The target was a recombinase domain-containing protein from Methylobacterium oxalidis, or possibly one domain of it.

Target sequence: MSTKLTLAQMKARRLEPAVRELQASGVTSLVGLAKGLNGRGIPPVKGKGTWTVVEVARLLARFAPLKEAA

Starting antibody Fv, numbered sequentially along each chain: VH: QVQLVQSGAEVKKPGSSVKVSCKASGGTFSRLIISWVRQAPGQGLEWMGWIKPRFGITNYAQKFQGRVIITADESSNTAYMELNSLKSEDTAVYYCAKIVVILGEEDDLNIYPFLDIWGQGTMVTVSS VL: DIVLTQTPLSLPVSLGDQASISCRSSQSYLPEFGEIVVHWYLQKPGQSPKLLIYKVSNRYSGVPDRFSGSGSGTDFTLKISRVEAEDLGVYFCSQNLLLLPITFGAGTKLELK

Predicted complex (target, then binder):
């Protein structure tokens, strides 16, 4: 596991404002977040097409601490 | 190092609710993902749900959907699990645990979260 | 949902024995999620579970090298080369793909004969 941010992680971090705006509007679920991102025309981090529950889960995982076992 | 300290044991009557706390220290609370897992006496582990405190996003196990509410308070670095409409079969030790994510190098399709730090557990006894 | 089946449910041993615990997944792959992998936890009597092995074969920090994990597809194994008294307790396998539902096996109790 690299300690440097990957391109995918950098792209994910640019999405944080959109995720926070959706949270502020009342979104609390993976499905709701997928719908919200799609409704704003925001593409998934690494793919073509639209956000799915899987891609939203992947996005949220990129915001979690990255860790190798110490 | 992150540490998770839970509230004390509780005795509840059927039909009531319980709210267990999980206070995190030694890390950045808003970046954590906190999972809740329970264990009935002599039984295995049962996942209940998780919360991402920064965004208030939750995901609940289907079995508990509608009865569990997981919340977080960033000002106190504390996550909460509330279980409503308690029954005797809800008697269990309730754990909070920290989710850790490992990303592959340039391949991030295979994200494999695991639970590295667990709270000490909170015994909830439901009896009439 | 993914079902993880652990065998045996109880494993009596003598200290110094080799022990082997199996975890079988009902599926090897989920569309859109990827391959199923497992993690292993030990719960000693009266304690919280503790992580031993993550992502099939990686020992967590501080875990002795007598613990090893292996497997692929649907079949995963935890081995202890020489059981010590501190290894007694209940072993759980689990799977968690992305941040989706976590599944645990029923547990294997490692106990003295």
């Amino acid at each position: 596991m690299s300690t440097k941010l990957t391109l995918a992680q950098m792209k994910a971090r640019r999405l944080e404002p959109a995720v926070r705006e959706l949270q502020a509007s009342g979104v609390t679920s993976l499905v709701g977040l997928a719908k919200g991102l799609n409704g704003r025309g925001i593409p998934p981090v690494k793919g073509k097409g639209t956000w799915t529950v899987v891609e939203v889960a992947r996005l949220l995982a990129r915001f979690a601490p990255l860790k190798e076992a110490a | 190092q992150v540490q998770l300290v839970q509230s004390g044991a509780e005795v509840k009557k059927p039909g009531s609710s319980v709210k267990v706390s999980c206070k995190a220290s030694g890390g950045t609370f808003s970046r954590l993902i906190i999972s809740w897992v329970r264990q009935a006496p002599g039984q295995g582990l049962e996942w209940m749900g998780w919360i991402k405190p920064r965004f208030g996003i939750t995901n609940y196990a289907q079995k508990f959907q509608g009865r569990v509410i997981i919340t977080a308070d960033e000002s106190s670095n504390t996550a909460y699990m509330e279980l409503n409409s308690l029954k005797s079969e809800d008697t269990a030790v309730y754990y909070c645990a920290k989710i850790v994510v490992i990303l592959g190098e340039e391949d991030d399709l295979n994200i494999y979260p695991f639970l590295d730090i667990w709270g000490q557990g909170t015994m909830v006894t439901v009896s009439s | 949902d993914i079902v993880l089946t652990q065998t045996p449910l109880s494993l009596p041993v003598s200290l110094g024995d080799q022990a082997s615990i199996s975890c079988r997944s009902s599926q090897s792959y989920l569309p859109e999620f990827g391959e199923i992998v497992v993690h292993w936890y030990l719960q000693k009597p009266g304690q919280s579970p503790k992580l031993l092995i993550y992502k099939v074969s990686n020992r967590y920090s501080g875990v002795p090298d007598r613990f090893s994990g292996s497997g692929s597809g649907t079949d995963f194994t935890l081995k202890i080369s020489r059981v010590e008294a501190e290894d007694l307790g209940v072993y759980f396998c689990s799977q968690n793909l992305l941040l989706l539902p976590i599944t645990f096996g029923a547990g294997t109790k490692l106990e003295l004969k």

The structures and effects described here were all predicted by computer, and none was measured in an experiment.

The first step changed VL Tyr60 to Ile in CDR-L2, where the tyrosine had no consistent contact with the target. With this mutation, the complex was predicted to form more readily, and the variant became the incumbent. The isoleucine only grazed target Lys67, a contact too faint to explain the gain.

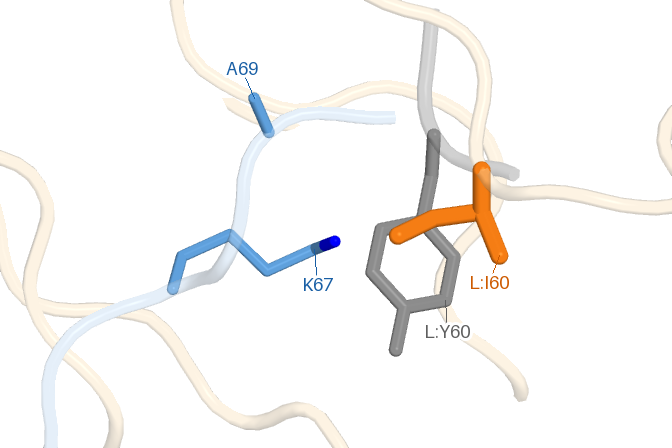
VL Tyr60 to Ile near target Lys67 and Ala69, with the old side chain gray, the new one orange and target residues blue. Only one of the repeated predictions is pictured each time, with dashes for its possible hydrogen bonds; some don't hold up in repeat predictions, and the text doesn't count them.

Next came VH Ile99 to Met, at a CDR-H3 position that brushed target Pro65. There was reason to expect weaker binding than the incumbent's, and the mutation was dropped. Methionine brushed the same proline, but neighboring VH Val100 lost its contact with it. The stiffer, branched isoleucine may have been better at holding the base of the loop in place.

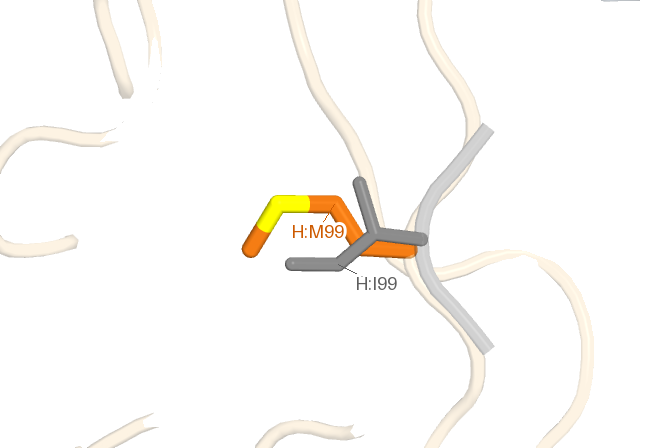
VH Ile99 to Met, with no target residue close enough to draw.

VL Leu100, in CDR-L3, rested against target Ala57, and the following step changed Leu100 to His. The predicted effect on binding was strongly negative, so leucine stayed. Histidine made no stable contact, and the disturbance reached the other chain: VH Trp50, Thr58 and Val100 lost interactions, while VH Arg31, Leu32 and Ile57 found new ones. A polar ring probably fitted poorly against alanine's methyl group and shifted the way the antibody sat.

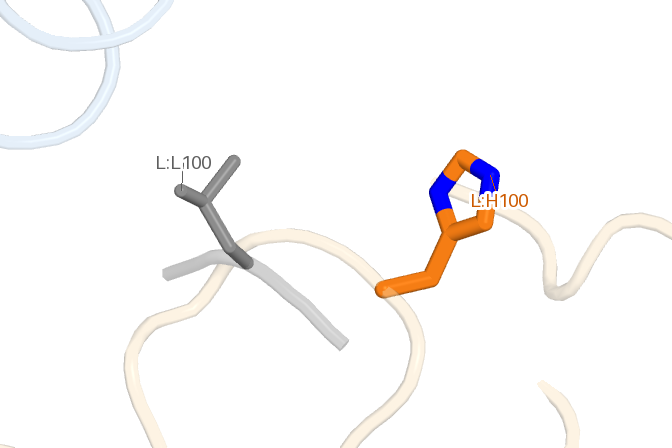
VL Leu100 to His, with the old binder superposed on the new pose and no target residue near enough to draw.

VH Phe114 to Trp enlarged a CDR-H3 ring that lay against target Lys67. Predicted affinity declined from the incumbent's, and the mutation was discarded. Tryptophan still met Lys67, but VH Val100 came away from target Pro65, and VH Asp108 left target Thr6 for a salt bridge with target Lys46. The extra bulk seemed to rearrange the loop without improving the local fit.

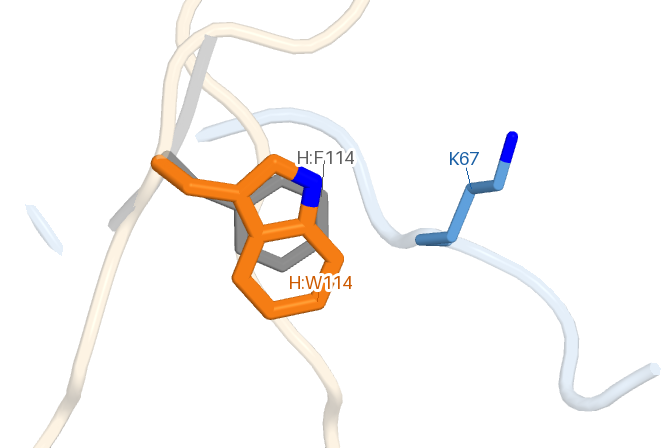
VH Phe114 to Trp beside target Lys67.

VH Asp108 to Glu lengthened a CDR-H3 acid that touched target Thr6 and hydrogen-bonded to it. Under this mutation, modelled binding was essentially unaffected, and the incumbent stood. Glutamate gave up Thr6, while its backbone formed a hydrogen bond to target Arg62. One polar interaction may simply have offset the other.

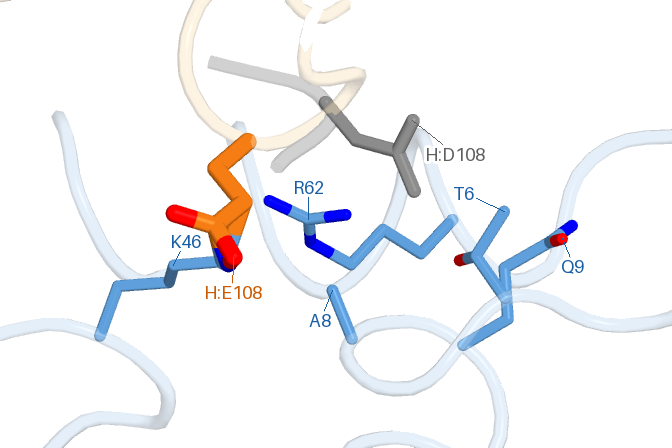
VH Asp108 to Glu among target Thr6, Ala8, Gln9, Lys46 and Arg62.

The adjacent residue leaned on target Lys46 and made a hydrogen bond from its backbone to target Arg58. The mutation here was VH Leu109 to Asp. With it applied, binding was expected to be enhanced, and this variant became the incumbent.

Aspartate kept both interactions, settled against Arg58 and added salt bridges to target Lys46 and Arg62. VH Asp108 also paired with Lys46. The likely reason for the gain was charge complementarity: leucine could touch the hydrocarbon stems of these basic residues, but a carboxylate could engage their positive tips.

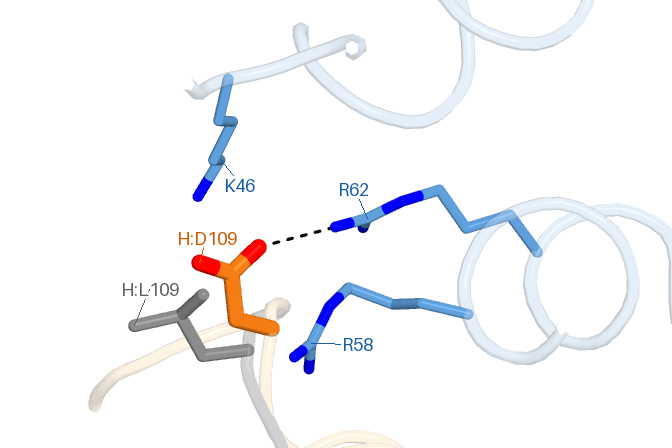
VH Leu109 to Asp beside target Lys46, Arg58 and Arg62.

VH Gly104 to Asp placed another acid in CDR-H3, at a position with no lasting target contact. The complex was predicted to form about as readily as before, so glycine was retained. The aspartate found no partner, although VL Ser61 picked up a contact with target Ala70. Negative charge on this loop apparently helped only where it could reach a positive group.

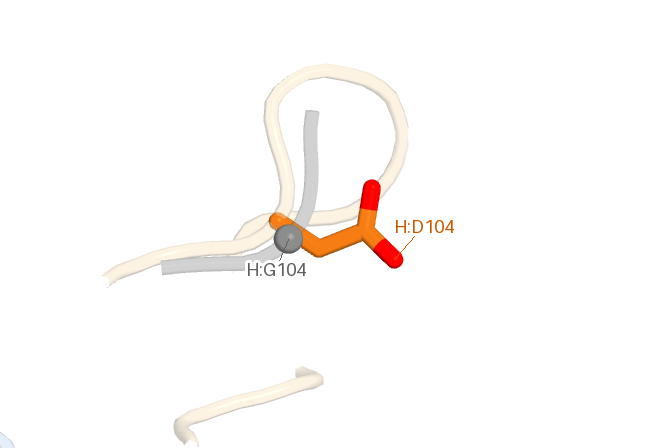
VH Gly104 to Asp, with no target residue within drawing range.

The next step, VH Asp109 to Glu, returned to the acid that bridged target Lys46 and Arg62. Binding was expected to be neither stronger nor weaker, and aspartate stayed. Glutamate preserved those salt bridges and added one to target Arg58, though it no longer nestled against that residue. The flexible basic side chains could probably accommodate either acid, making charge more important than length.

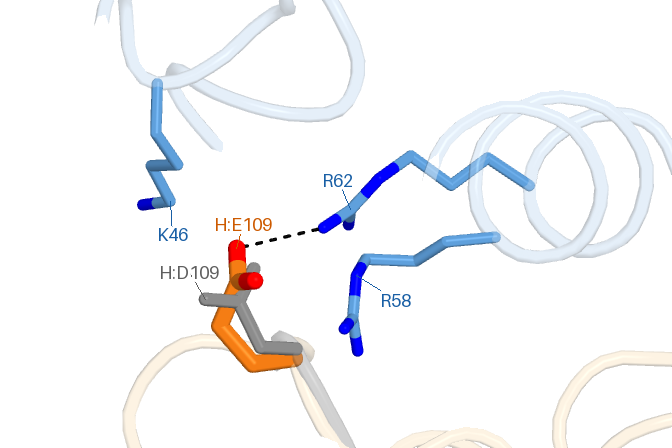
VH Asp109 to Glu facing target Lys46, Arg58 and Arg62.

VL Glu32 to Asp shortened a CDR-L1 residue whose backbone hydrogen-bonded to target Arg58. The computed effect on binding was neutral, and the mutation was not kept. Aspartate made the same bond, as was reasonable for an interaction that used the main chain.

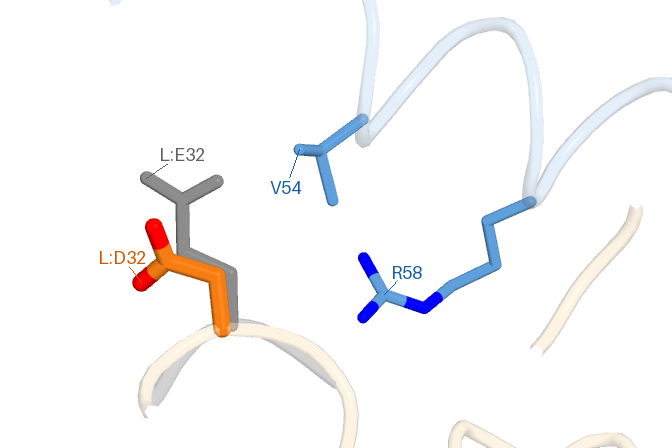
VL Glu32 to Asp near target Val54 and Arg58.

In CDR-H1, VH Leu32 to Phe altered a residue in glancing contact with target Pro65. Predicted affinity showed no real departure from the incumbent's, which remained in place. Aromatic rings can stack well on proline, but this one only skimmed it, perhaps because it sat too far out.

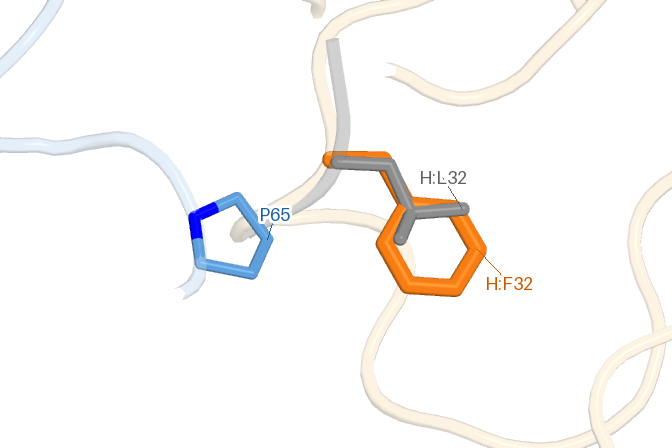
VH Leu32 to Phe near target Pro65.

VH Leu103 to Val trimmed a CDR-H3 side chain that lay on target Leu66. Under this change, predicted binding was much the same, and leucine was kept. Valine reached target Gln9 and Leu66 only lightly, and VH Arg54 lost its backbone hydrogen bond to target Arg20. Close contact with Leu66 from this position seemed to contribute little.

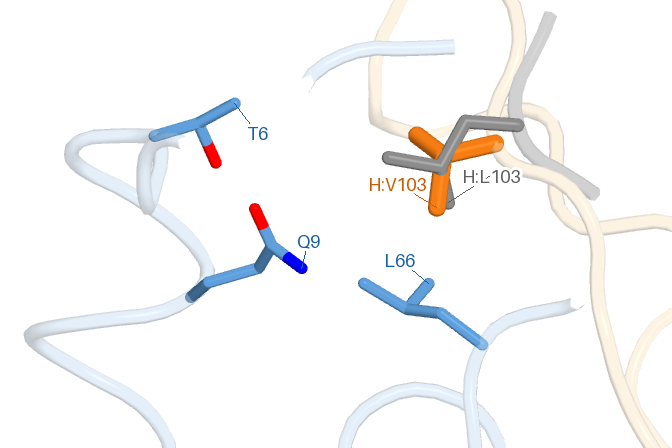
VH Leu103 to Val near target Thr6, Gln9 and Leu66.

VH Arg31 to Ile replaced a CDR-H1 residue that sat near the like charge of target Arg13. With the mutation applied, binding was predicted to be maintained, and the incumbent was unchanged. The charge pairing disappeared, and isoleucine just reached target Pro65. Any repulsion had probably been mild, since water screens exposed charges and long side chains can turn aside.

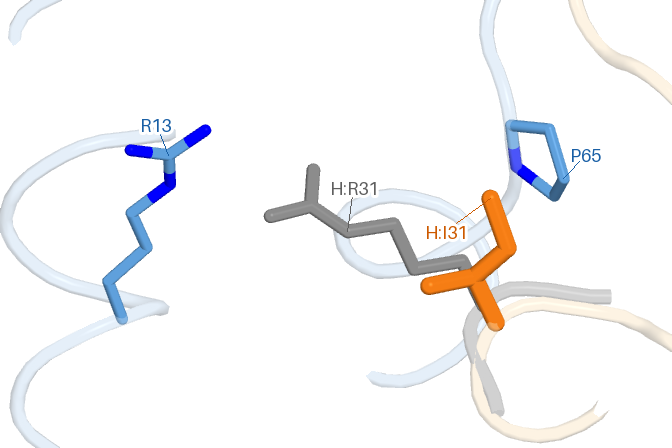
VH Arg31 to Ile near target Arg13 and Pro65.

VH Thr58, in CDR-H2, hydrogen-bonded to the backbone of target Thr28 through both its main chain and its side chain. After a change of Thr58 to Ser, the modelled complex formed about as readily, so threonine remained. Serine kept only the main-chain bond, while VH Leu103 gained a contact with target Gln9. The side-chain bond appeared to be dispensable.

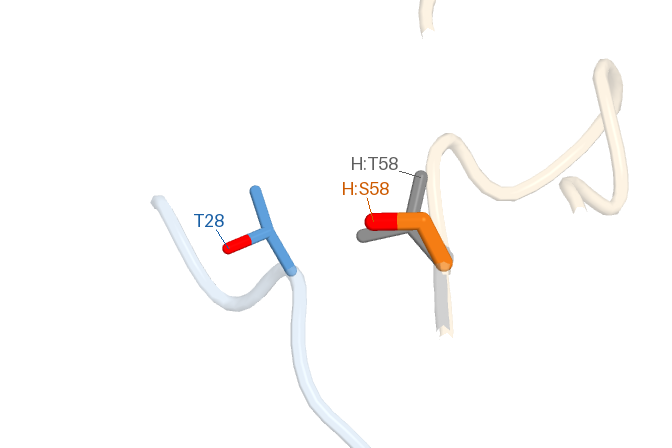
VH Thr58 to Ser beside target Thr28.

VH Lys52 to Met removed a charge from CDR-H2, where the lysine made only slight contact with target Phe63. There was reason to expect stronger binding, and the variant took over as the incumbent.

Methionine fitted against both target Leu60 and Phe63. Elsewhere, VH Ile33 gained contact with target Pro65, VH Arg54 with Phe63 and VH Ile102 with target Lys67, although VH Trp50 lost Leu60. Methionine is nearly as long and flexible as lysine, and it could probably enter this hydrophobic patch without the cost of stripping water from a charged group.

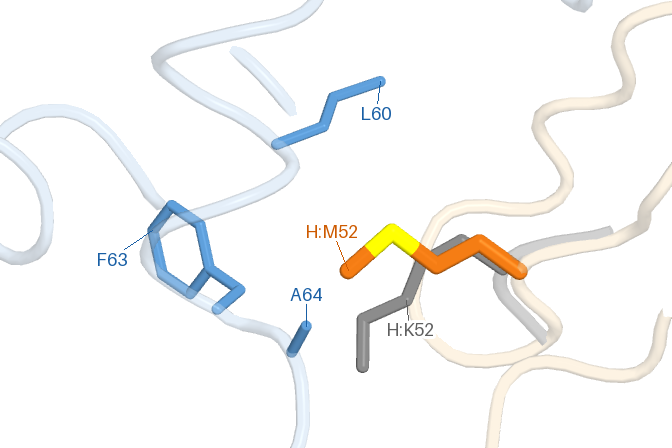
VH Lys52 to Met beside target Leu60, Phe63 and Ala64.

Nearby, VH Phe55 to Arg replaced a ring that spanned target Glu16, Val19, Arg20, Leu60 and Phe63. The predicted effect on binding was negative, and the mutation was rejected. Arginine formed a salt bridge with Glu16, touched Phe63 and engaged target Gln23, but abandoned Val19, Arg20 and Leu60. VH Met52 and Arg54 also lost their hold on Phe63. The new polar interactions apparently could not repay the loss of a well-filled nonpolar site.

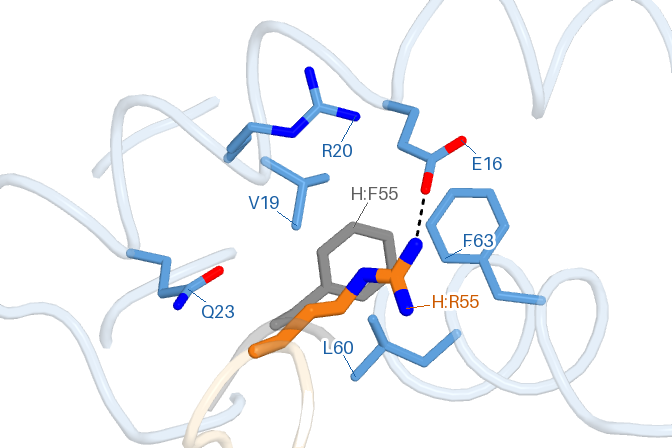
VH Phe55 to Arg among target Glu16, Val19, Arg20, Gln23, Leu60 and Phe63.

VL Glu32 to Ile revisited the CDR-L1 residue, which in this incumbent touched target Val54 as well as bonding to target Arg58 through its backbone. Computed affinity stayed level with the incumbent's, and glutamate was retained. Isoleucine kept the Val54 contact but lost the hydrogen bond. Taken with the aspartate variant, this suggested a tolerant position that required neither the charge nor that bond.

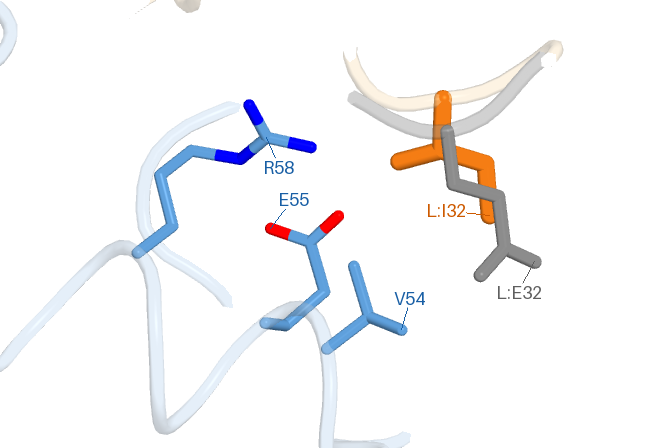
VL Glu32 to Ile near target Val54, Glu55 and Arg58.

VH Phe55 to Leu put a smaller hydrophobic residue into the site lined by target Glu16, Val19, Arg20, Leu60 and Phe63. Under this mutation, predicted binding was worse, so phenylalanine stayed. Leucine reached only Arg20 and Phe63, and VH Arg54, VH Val100 and VL Phe33 lost contacts too. Since arginine had also fallen short, the site probably favored the breadth of an aromatic ring over hydrophobicity or length alone.

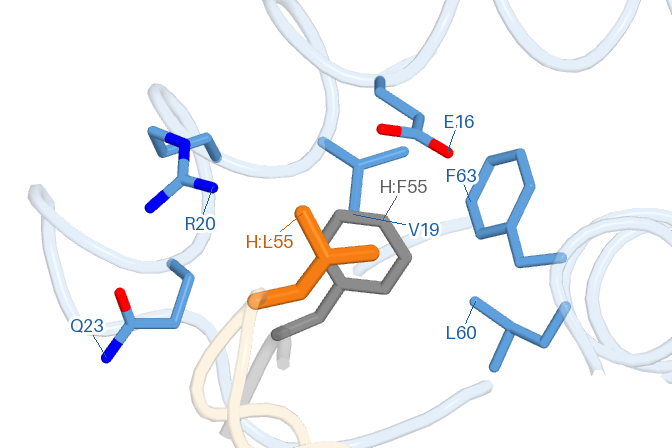
VH Phe55 to Leu among target Glu16, Val19, Arg20, Gln23, Leu60 and Phe63.

VH Arg54 to Glu reversed a charge in CDR-H2. The arginine formed a salt bridge with target Glu16, rested on target Phe63 and sat close to the like charge of target Arg20, to which its backbone hydrogen-bonded. With the mutation applied, binding was expected to be reduced, and the incumbent held.

Glutamate paired with Arg20 but now faced the like charge of Glu16, and it lost the Phe63 contact and the backbone bond. VH Phe55 also slipped off target Leu60, and VL Tyr54 off target Lys67. The reversal seemed to trade one repulsion for another while loosening the surrounding fit.

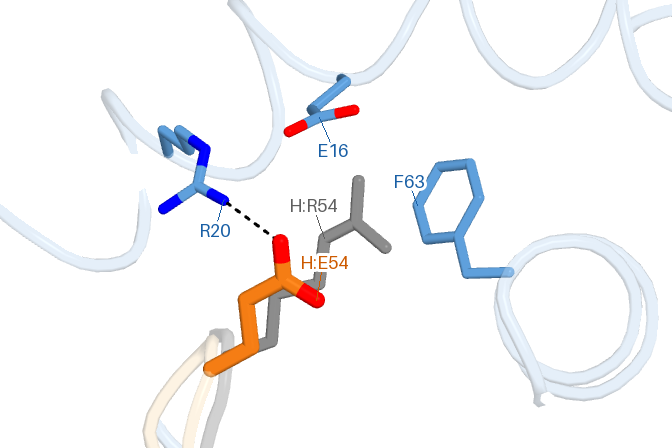
VH Arg54 to Glu near target Glu16, Arg20 and Phe63.

The best design overall carried VL Tyr60 to Ile, VH Leu109 to Asp and VH Lys52 to Met. It was predicted to bind far better than the starting antibody, and its interface was modelled with confidence.

Final design: VH: QVQLVQSGAEVKKPGSSVKVSCKASGGTFSRLIISWVRQAPGQGLEWMGWIMPRFGITNYAQKFQGRVIITADESSNTAYMELNSLKSEDTAVYYCAKIVVILGEEDDDNIYPFLDIWGQGTMVTVSS VL: DIVLTQTPLSLPVSLGDQASISCRSSQSYLPEFGEIVVHWYLQKPGQSPKLLIYKVSNRISGVPDRFSGSGSGTDFTLKISRVEAEDLGVYFCSQNLLLLPITFGAGTKLELK

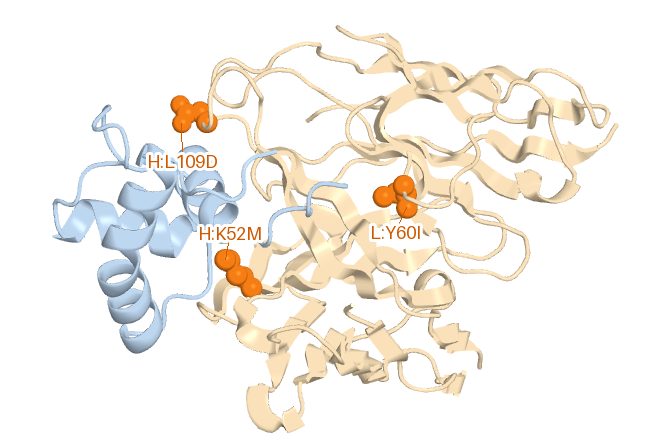
The whole final complex, with the target pale blue, the binder pale orange and the side chains that differ from the start shown as orange spheres.

Against this target, the predictions favored nonpolar coverage of the patch around target Val19, Leu60 and Phe63, with an aromatic ring at VH position 55 and an uncharged, flexible methionine at VH 52. Beside them, VH Arg54 did better than an acid, pairing with target Glu16 while touching Phe63. The basic cluster of target Lys46, Arg58 and Arg62 called for an acid at VH 109, where aspartate and glutamate served about equally. Target Ala57 was better matched by leucine than histidine at VL 100, and isoleucine was preferred to tyrosine at VL 60 for reasons the contacts left unclear.

The predictions weighed against shrinking or charging VH Phe55, reversing the charge of VH Arg54, putting a polar ring at VL 100, and replacing VH Ile99 or Phe114 with the longer or bulkier residues tried near target Pro65 and Lys67. They gave no reward for charge that lacked a partner, or for the changes tried at lightly engaged positions such as VH 31, VH 32 and VL 32.